Client: The target is a bacterial BrnT family toxin: MRFIWDENKRQSNLDKHGFDFVDAFQVFEGATLTFEDDRYAYGEQRFITLGLLSGRVVVIAHTEVGDEIRVISMREGTKREQIIFFQSLSN

The starting binder is this nanobody: QLQLVESGGGLVQAGGSMRLSCAASRNFSSFQIGWHRQAPGKQRELVAKILVDATNYADSVKGRFTISRDNTKNTVYLQMNSLKVEDTAVYYCAAERVLSGDDYWGQGTQVTVSS

In silico complex, binder last:
């Protein structure tokens, strides 16, 4: 599994949200919950992955092409998203 | 916009089994799908819910009911075993878009458990 991104987006995401895309691989190595983001007509299939980074619930927006994951954004989960993530682990 | 249609309800004897189906009008991978029920004179209650492969159940149905999904048919199922008279209710399928909280409800299907 390979992770790719736009470098300008990596920097802006780090400035805005405090999360660096280089750490996305750590989130995907742990327990995750992945579902489709269909809120808009993006012109491509987009996904949301909930997971953990350093004890915090993070939300990663991404696309997938072959074995590559293109990271679009990375932010802390809202309270509702955190509840959904932890409920998914109770199975 | 998501439309939900329940089916599979009807009359069944106590101790029996029944499977409810909830057909969605489109792919529902962005939604948490749940079954709710409302018995006469009672408030509507969550029975079971599923998001991707994560499931949760009300205590009153654990071990007897199983929620599952078939993505190729855009359908969610509720397998109800060891049915009791107190399971008699109208069962509703509901979907909530995870990211926005928008929700959608089916019309309901009657399940009647006779002793």
């Amino acid at each position: 599994m390979r992770f790719i991104w736009d470098e300008n987006k990596r920097q802006s995401n780090l400035d805005k949200h405090g999360f660096d895309f280089v750490d996305a691989f750590q989130v995907f190595e742990g327990a995750t919950l992945t579902f489709e983001d269909d809120r808009y007509a993006y012109g491509e299939q987009r996904f949301i992955t909930l997971g953990l980074l350093s004890g915090r619930v993070v939300v990663i927006a991404h696309t997938e092409v072959g074995d590559e994951i293109r990271v679009i954004s990375m932010r802390e989960g809202t309270k509702r998203e955190q509840i959904i993530f932890f409920q998914s682990l109770s199975n | 916009q998501l439309q939900l249609v329940e089916s599979g309800g009807g009359l069944v004897q106590a101790g029996g089994s029944m499977r409810l189906s909830c057909a969605a009008s489109r792919n529902f991978s962005s939604f948490q799908i749940g079954w709710h029920r409302q018995a006469p004179g009672k408030q509507r209650e969550l029975v079971a819910k599923i998001l991707v492969d994560a499931t949760n159940y009300a205590d009153s149905v654990k071990g007897r009911f199983t929620i599952s999904r078939d993505n190729t048919k855009n359908t969610v199922y509720l397998q109800m075993n060891s049915l009791k008279v107190e399971d008699t209710a109208v069962y509703y399928c509901a979907a909530e878009r995870v990211l926005s909280g928008d929700d959608y409800w089916g019309q309901g299907t009657q399940v009647t458990v006779s002793s």

Where do they meet?

Consultant: The nanobody's CDR1 lies by the target's acidic Glu36 and Asp38. CDR2 covers target Leu33 and the stretch from Gln87 to Asn91. CDR3 reaches between target strand residues Phe35 and Ile48, the loop around Asp38, and helical Arg80. Numbering is sequential along each chain, not an antibody scheme. All structures and outcomes here come from computed predictions, not measurements.

Client: Binder Ser30 hydrogen-bonds to target Asp38, which Phe31 grazes. Does Ser30Asp + Phe31Arg gain or lose affinity?

Consultant: It loses predicted affinity. Asp30 meets target Phe35 but sits near Asp37 and Asp38, which probably repel it. Arg31 finds no stable partner, and binder Arg26 loses its salt bridge to Asp38.

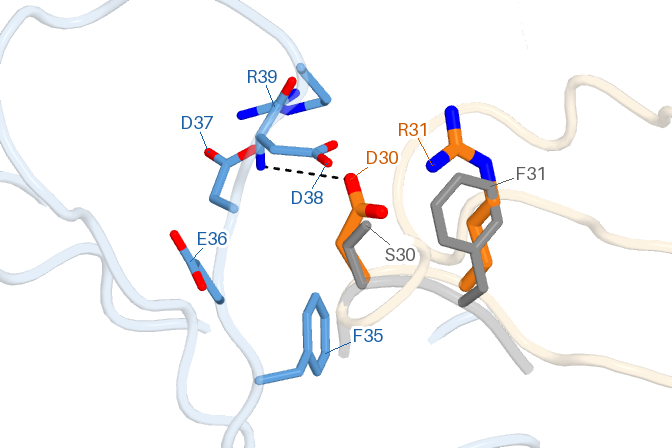
Ser30Asp + Phe31Arg beside target Phe35 through Arg39, with old side chains gray, new ones orange and target residues blue. Here and below, any dashes link polar atoms that lie close in one sampled model; the description keeps to bonds found in a majority of the models.

Client: Binder Asp53 brushes target Asn91, and Glu96 forms a salt bridge with target Arg80. Would Asp53Lys + Glu96Lys be a gain or a loss?

Consultant: A large predicted loss, with no reliable placement of the binder. Lys96 may repel Arg80, though either charge reversal could be responsible.

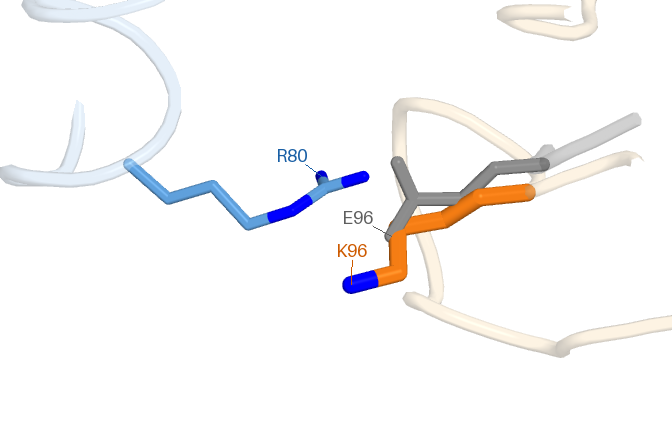
Glu96Lys with target Arg80.

Client: Binder Ala54 rests against target Ser88. Which way does binding move with Ala54Leu + Glu96Phe, which also replaces that bridging glutamate?

Consultant: Downward, in the model. Leu54 adds target Leu33 and Asn91, but Phe96 makes no lasting contact. Binder Leu51 and Val52 leave Leu33, and Lys49 loses its hydrogen bond to target Gln87, so the added bulk may displace CDR2.

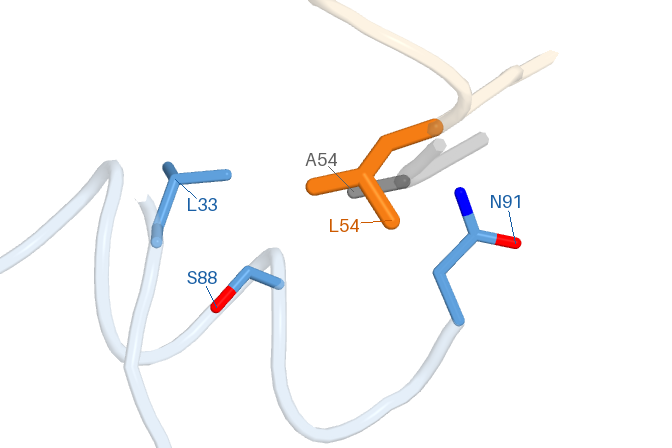
Ala54Leu among target Leu33, Ser88 and Asn91.

Client: Binder Arg26 and Arg97 both form salt bridges with target Asp38. Would Arg26His + Arg97His outcompete the working design?

Consultant: No, it is predicted to lose. His97 hydrogen-bonds to Asp38, while His26 has no steady partner. Mostly neutral histidines probably complement this acidic loop less well.

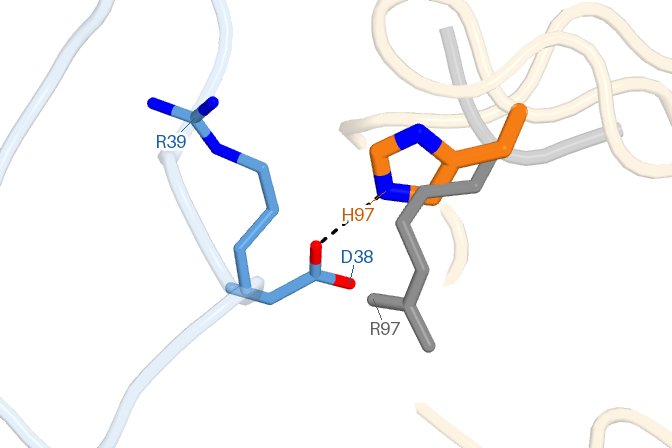
Arg97His with target Asp38 and Arg39.

Client: Binder Val52 touches target Leu33, and Leu99 nestles among target Phe35, Asp37, Arg39 and Ile48. After Val52Tyr + Leu99Tyr, is binding more or less avid?

Consultant: Far less, by prediction, and no dependable bound arrangement emerges. Tyrosine may be too large for either spot.

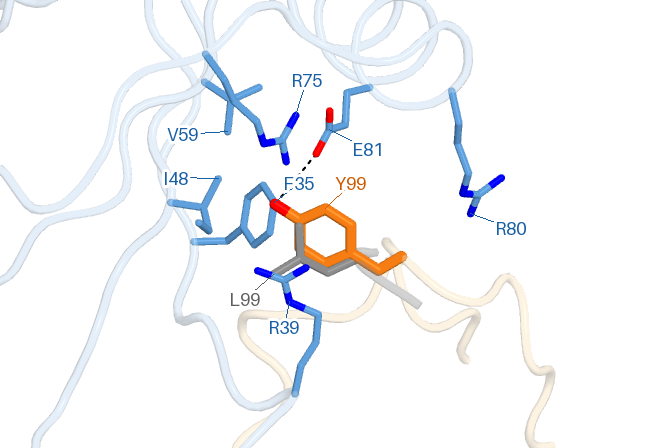
Leu99Tyr amid target residues including Phe35, Arg39, Ile48 and Arg80.

Client: Binder Ala54 contacts target Ser88, and Ser100 skims target Arg80. Is Ala54Thr + Ser100Trp a gain-of-affinity change?

Consultant: No, computed affinity falls sharply, and the binder's position is uncertain. Tryptophan might crowd the region beside binder Leu99, but its effect isn't isolated.

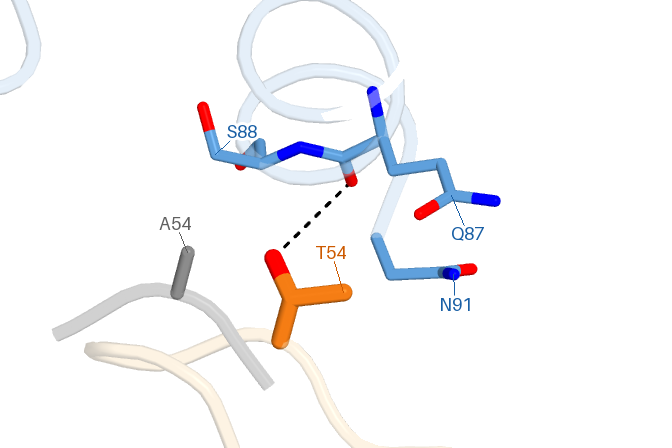
Ala54Thr near target Gln87, Ser88 and Asn91.

Client: Next to that same Ala54, binder Thr55 makes a backbone hydrogen bond to target Asn91. Tell me whether Ala54Tyr + Thr55Tyr gains or loses affinity.

Consultant: Neither; predicted affinity is about the same, so the starting sequence remains the working design. Tyr54 touches target Ser88 and Asn91, and Tyr55 keeps the backbone bond. This edge seems to accept large rings without rewarding them.

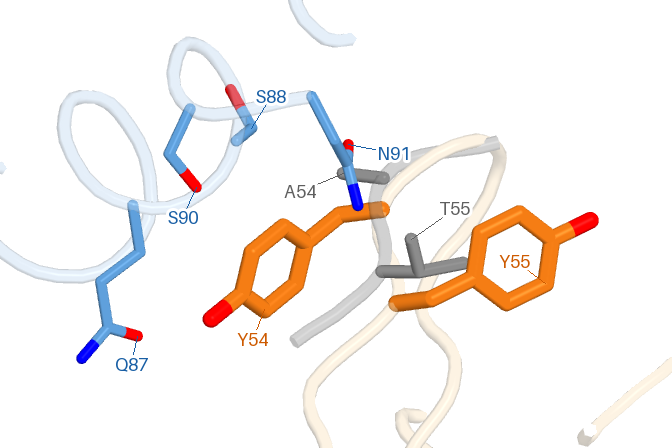
Ala54Tyr + Thr55Tyr alongside target Gln87, Ser88, Ser90 and Asn91.

Client: With binder Leu99 against target Phe35 and Ile48, and Ser100 just reaching Arg80, would Leu99Gly + Ser100Arg be a gain or a loss?

Consultant: A large modelled loss, with no trustworthy pose. Glycine presumably leaves the leucine's hydrophobic niche empty, and the new arginine may be repelled by target Arg39 and Arg80.

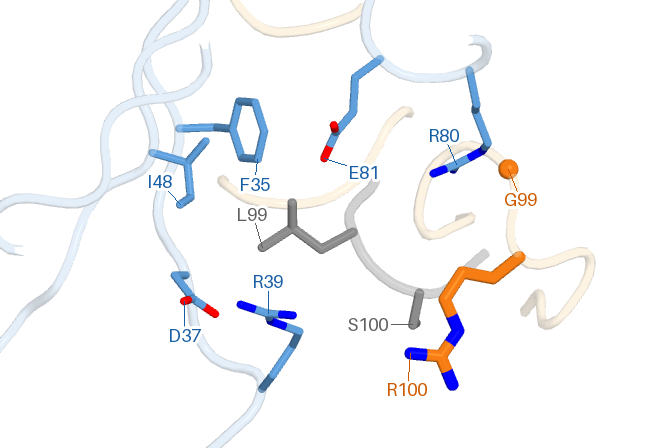
Leu99Gly + Ser100Arg laid onto the earlier design's pose, near target Phe35, Arg39, Ile48 and Arg80.

Client: Binder Leu51 leans on target Leu33, and Ser100 has that light Arg80 contact. Which direction does binding move with Leu51Ile + Ser100Thr?

Consultant: Steeply upward in the prediction, making this the working design. Ile51 stays on Leu33, and Thr100 grazes target Arg39 and Arg80. Binder Leu99 gains a backbone hydrogen bond to Arg80 and Ser30 meets target Phe35, although Glu96 loses its salt bridge and Ser29 its bond to target Glu36. The two beta-branched residues may settle the loops, but neither can be credited alone.

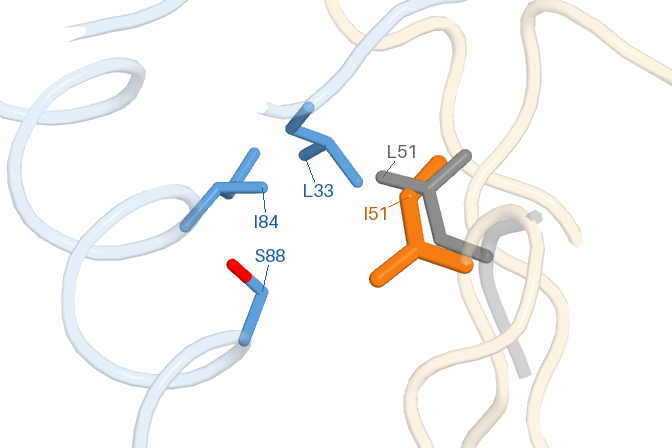
Leu51Ile with target Leu33, Ile84 and Ser88.

Client: Binder Arg97 pairs with target Asp38 and lies against Arg39. Would Arg97Gln outcompete the working design?

Consultant: Plausibly not; they are modelled as evenly matched, so Arg97 stays. Gln97 only brushes those residues, while binder Ser29 bonds to the target's Glu36 backbone and Val52 reaches target Phe35. These additions may offset the missing salt bridge.

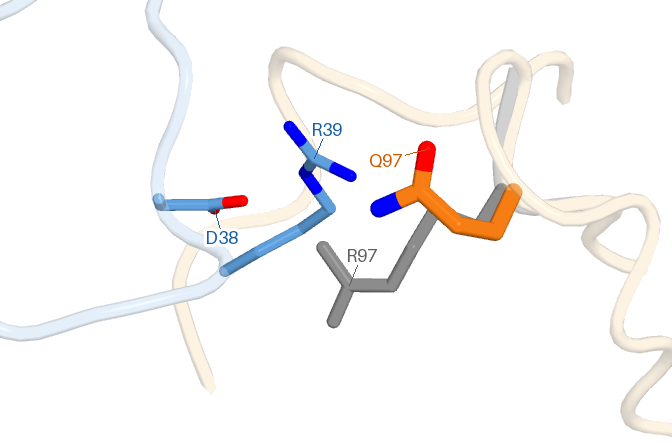
Arg97Gln beside target Asp38 and Arg39.

Client: Binder Phe31 makes only glancing contact with target Asp38. After Phe31Gln, does the nanobody bind more or less avidly?

Consultant: Much less avidly, the prediction suggests. Gln31 has no stable target contact, but so small a change in contacts doesn't explain the drop. The ring may support the binder's own loops.

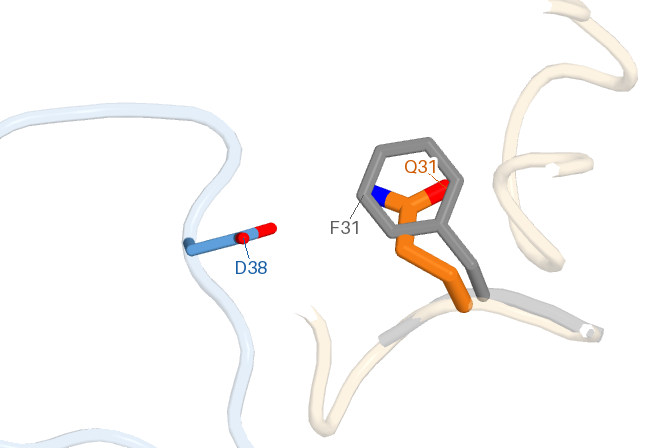
Phe31Gln with target Asp38.

Client: Binder Val52 sits on target Leu33, and Arg97 bridges to target Asp38. Is Val52Gly + Arg97His a gain-of-affinity change?

Consultant: No, it greatly reduces expected affinity. Gly52 hardly reaches Leu33, and His97 trades the salt bridge for a hydrogen bond. Since glutamine is tolerated at 97, lost valine packing is a reasonable suspect, though histidine may contribute.

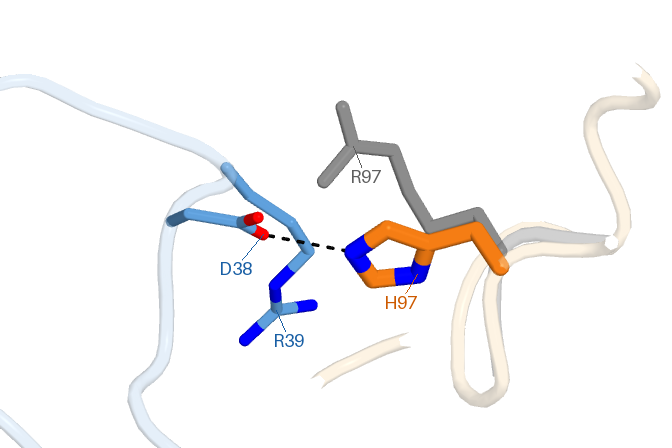
Arg97His next to target Asp38 and Arg39.

Client: Binder Glu96 now only skims target Arg80 and Ile84, as Phe31 does Asp38. Does Phe31Leu + Glu96Ala gain or lose affinity?

Consultant: It loses a great deal, by prediction. Leu31 has no steady target partner, and Ala96 just grazes Arg80. Binder Arg26 loses its salt bridge and Leu99 its backbone bond, which again fits a structural role for Phe31.

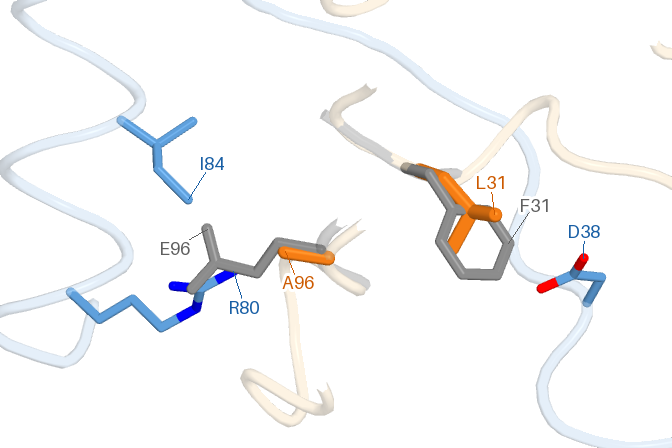
Phe31Leu + Glu96Ala with target Asp38, Arg80 and Ile84.

Client: Binder Ser30 touches target Phe35 and hydrogen-bonds to Asp38. Would Ser30Gly be a gain or a loss?

Consultant: A predicted gain, and it joins the working design. Gly30 lightly touches target Phe35 and Glu36, while binder Ser29 gains a hydrogen bond to the Glu36 backbone. Glycine's flexibility may let CDR1 fit more comfortably.

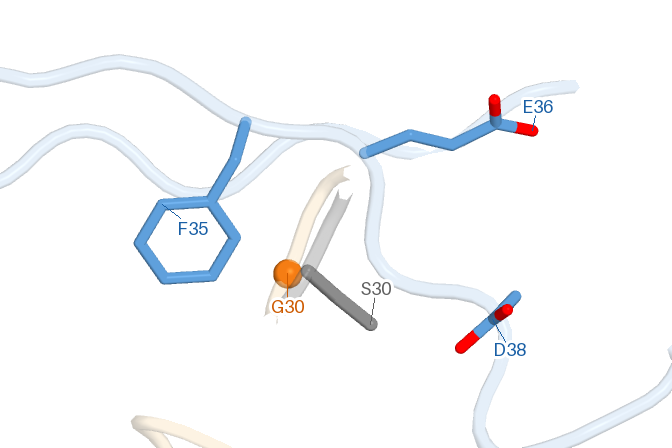
Ser30Gly near target Phe35, Glu36 and Asp38.

Client: Binder Ser29 has that bond to target Glu36, and Glu96 brushes target Arg80 and Ile84. Where does binding go with Ser29Gly + Glu96Leu?

Consultant: Upward, in the model, and both mutations are carried forward. Gly29 gives up the bond and grazes target Phe35, while Leu96 lies against Arg80. Leucine may suit the arginine's hydrocarbon stem, and glycine may relax CDR1; their shares can't be separated.

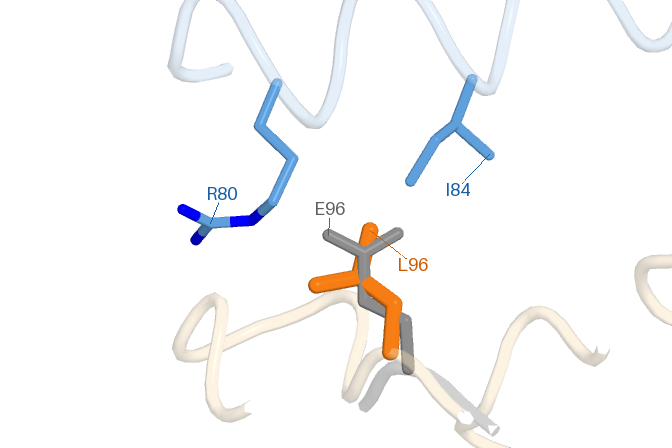
Glu96Leu with target Arg80 and Ile84.

Client: Binder Asn27 skims target Asp38, while Leu99 contacts target Phe35, Arg39 and Ile48 and has a backbone bond to Arg80. Would Asn27Ile + Leu99Tyr outcompete the working design?

Consultant: No, it is predicted to lose heavily, with no reliable docking arrangement. Both variants containing Tyr99 fare badly, suggesting a poor fit for the ring, though each carries another mutation.

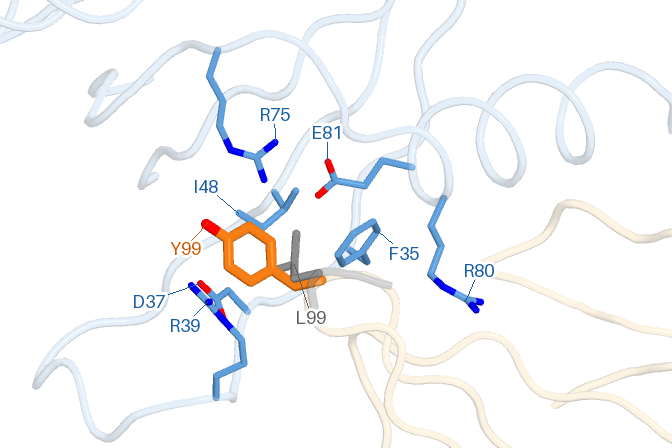
Leu99Tyr among target residues including Phe35, Arg39, Ile48 and Arg80.

Client: Which design comes out best overall?

Consultant: The one carrying Ser29Gly + Ser30Gly + Leu51Ile + Glu96Leu + Ser100Thr. Its interface is confidently modelled, and it is predicted to bind far better than the start. Its sequence is: QLQLVESGGGLVQAGGSMRLSCAASRNFGGFQIGWHRQAPGKQRELVAKIIVDATNYADSVKGRFTISRDNTKNTVYLQMNSLKVEDTAVYYCAALRVLTGDDYWGQGTQVTVSS

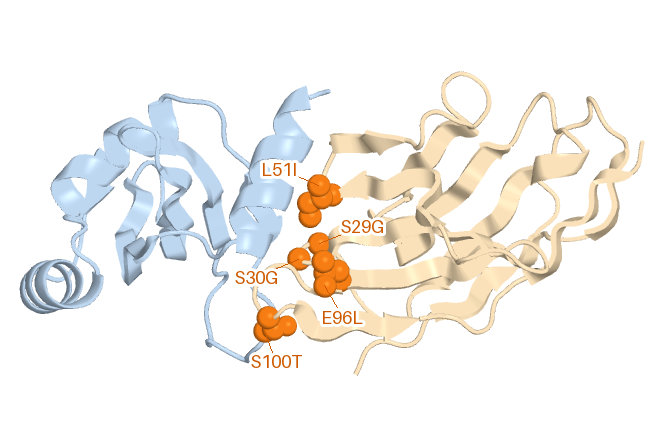
The final complex, with the target pale blue, the binder pale orange and side chains that differ from the start as orange spheres.

Client: So what does this target want from a binder?

Consultant: The predictions favor medium-sized aliphatic side chains at the center. Binder Leu99 sits against target Phe35, Arg39 and Ile48, Val98 against Phe35 and Ile84, and both make backbone hydrogen bonds to Arg80. Binder Ile51 and Val52 cover target Leu33, with Leu96 along target Arg80 and a compact threonine at binder position 100.

Polar contacts surround that center. Binder Arg26 and Arg97 pair with target Asp38, although glutamine serves about as well at 97. Binder Lys49, Thr55 and Asn56 hydrogen-bond to target Gln87, Asn91 and Ser90, respectively. In CDR1, the predictions favor keeping Phe31 despite its minimal target contact, with glycine at 30 and perhaps 29.

They disfavor variants with an acid at 30, lysines at 53 and 96, glycine or tyrosine at 52 or 99, or a bulky residue at 100. Those warnings come from paired mutations, so they are less certain than the case for keeping Phe31.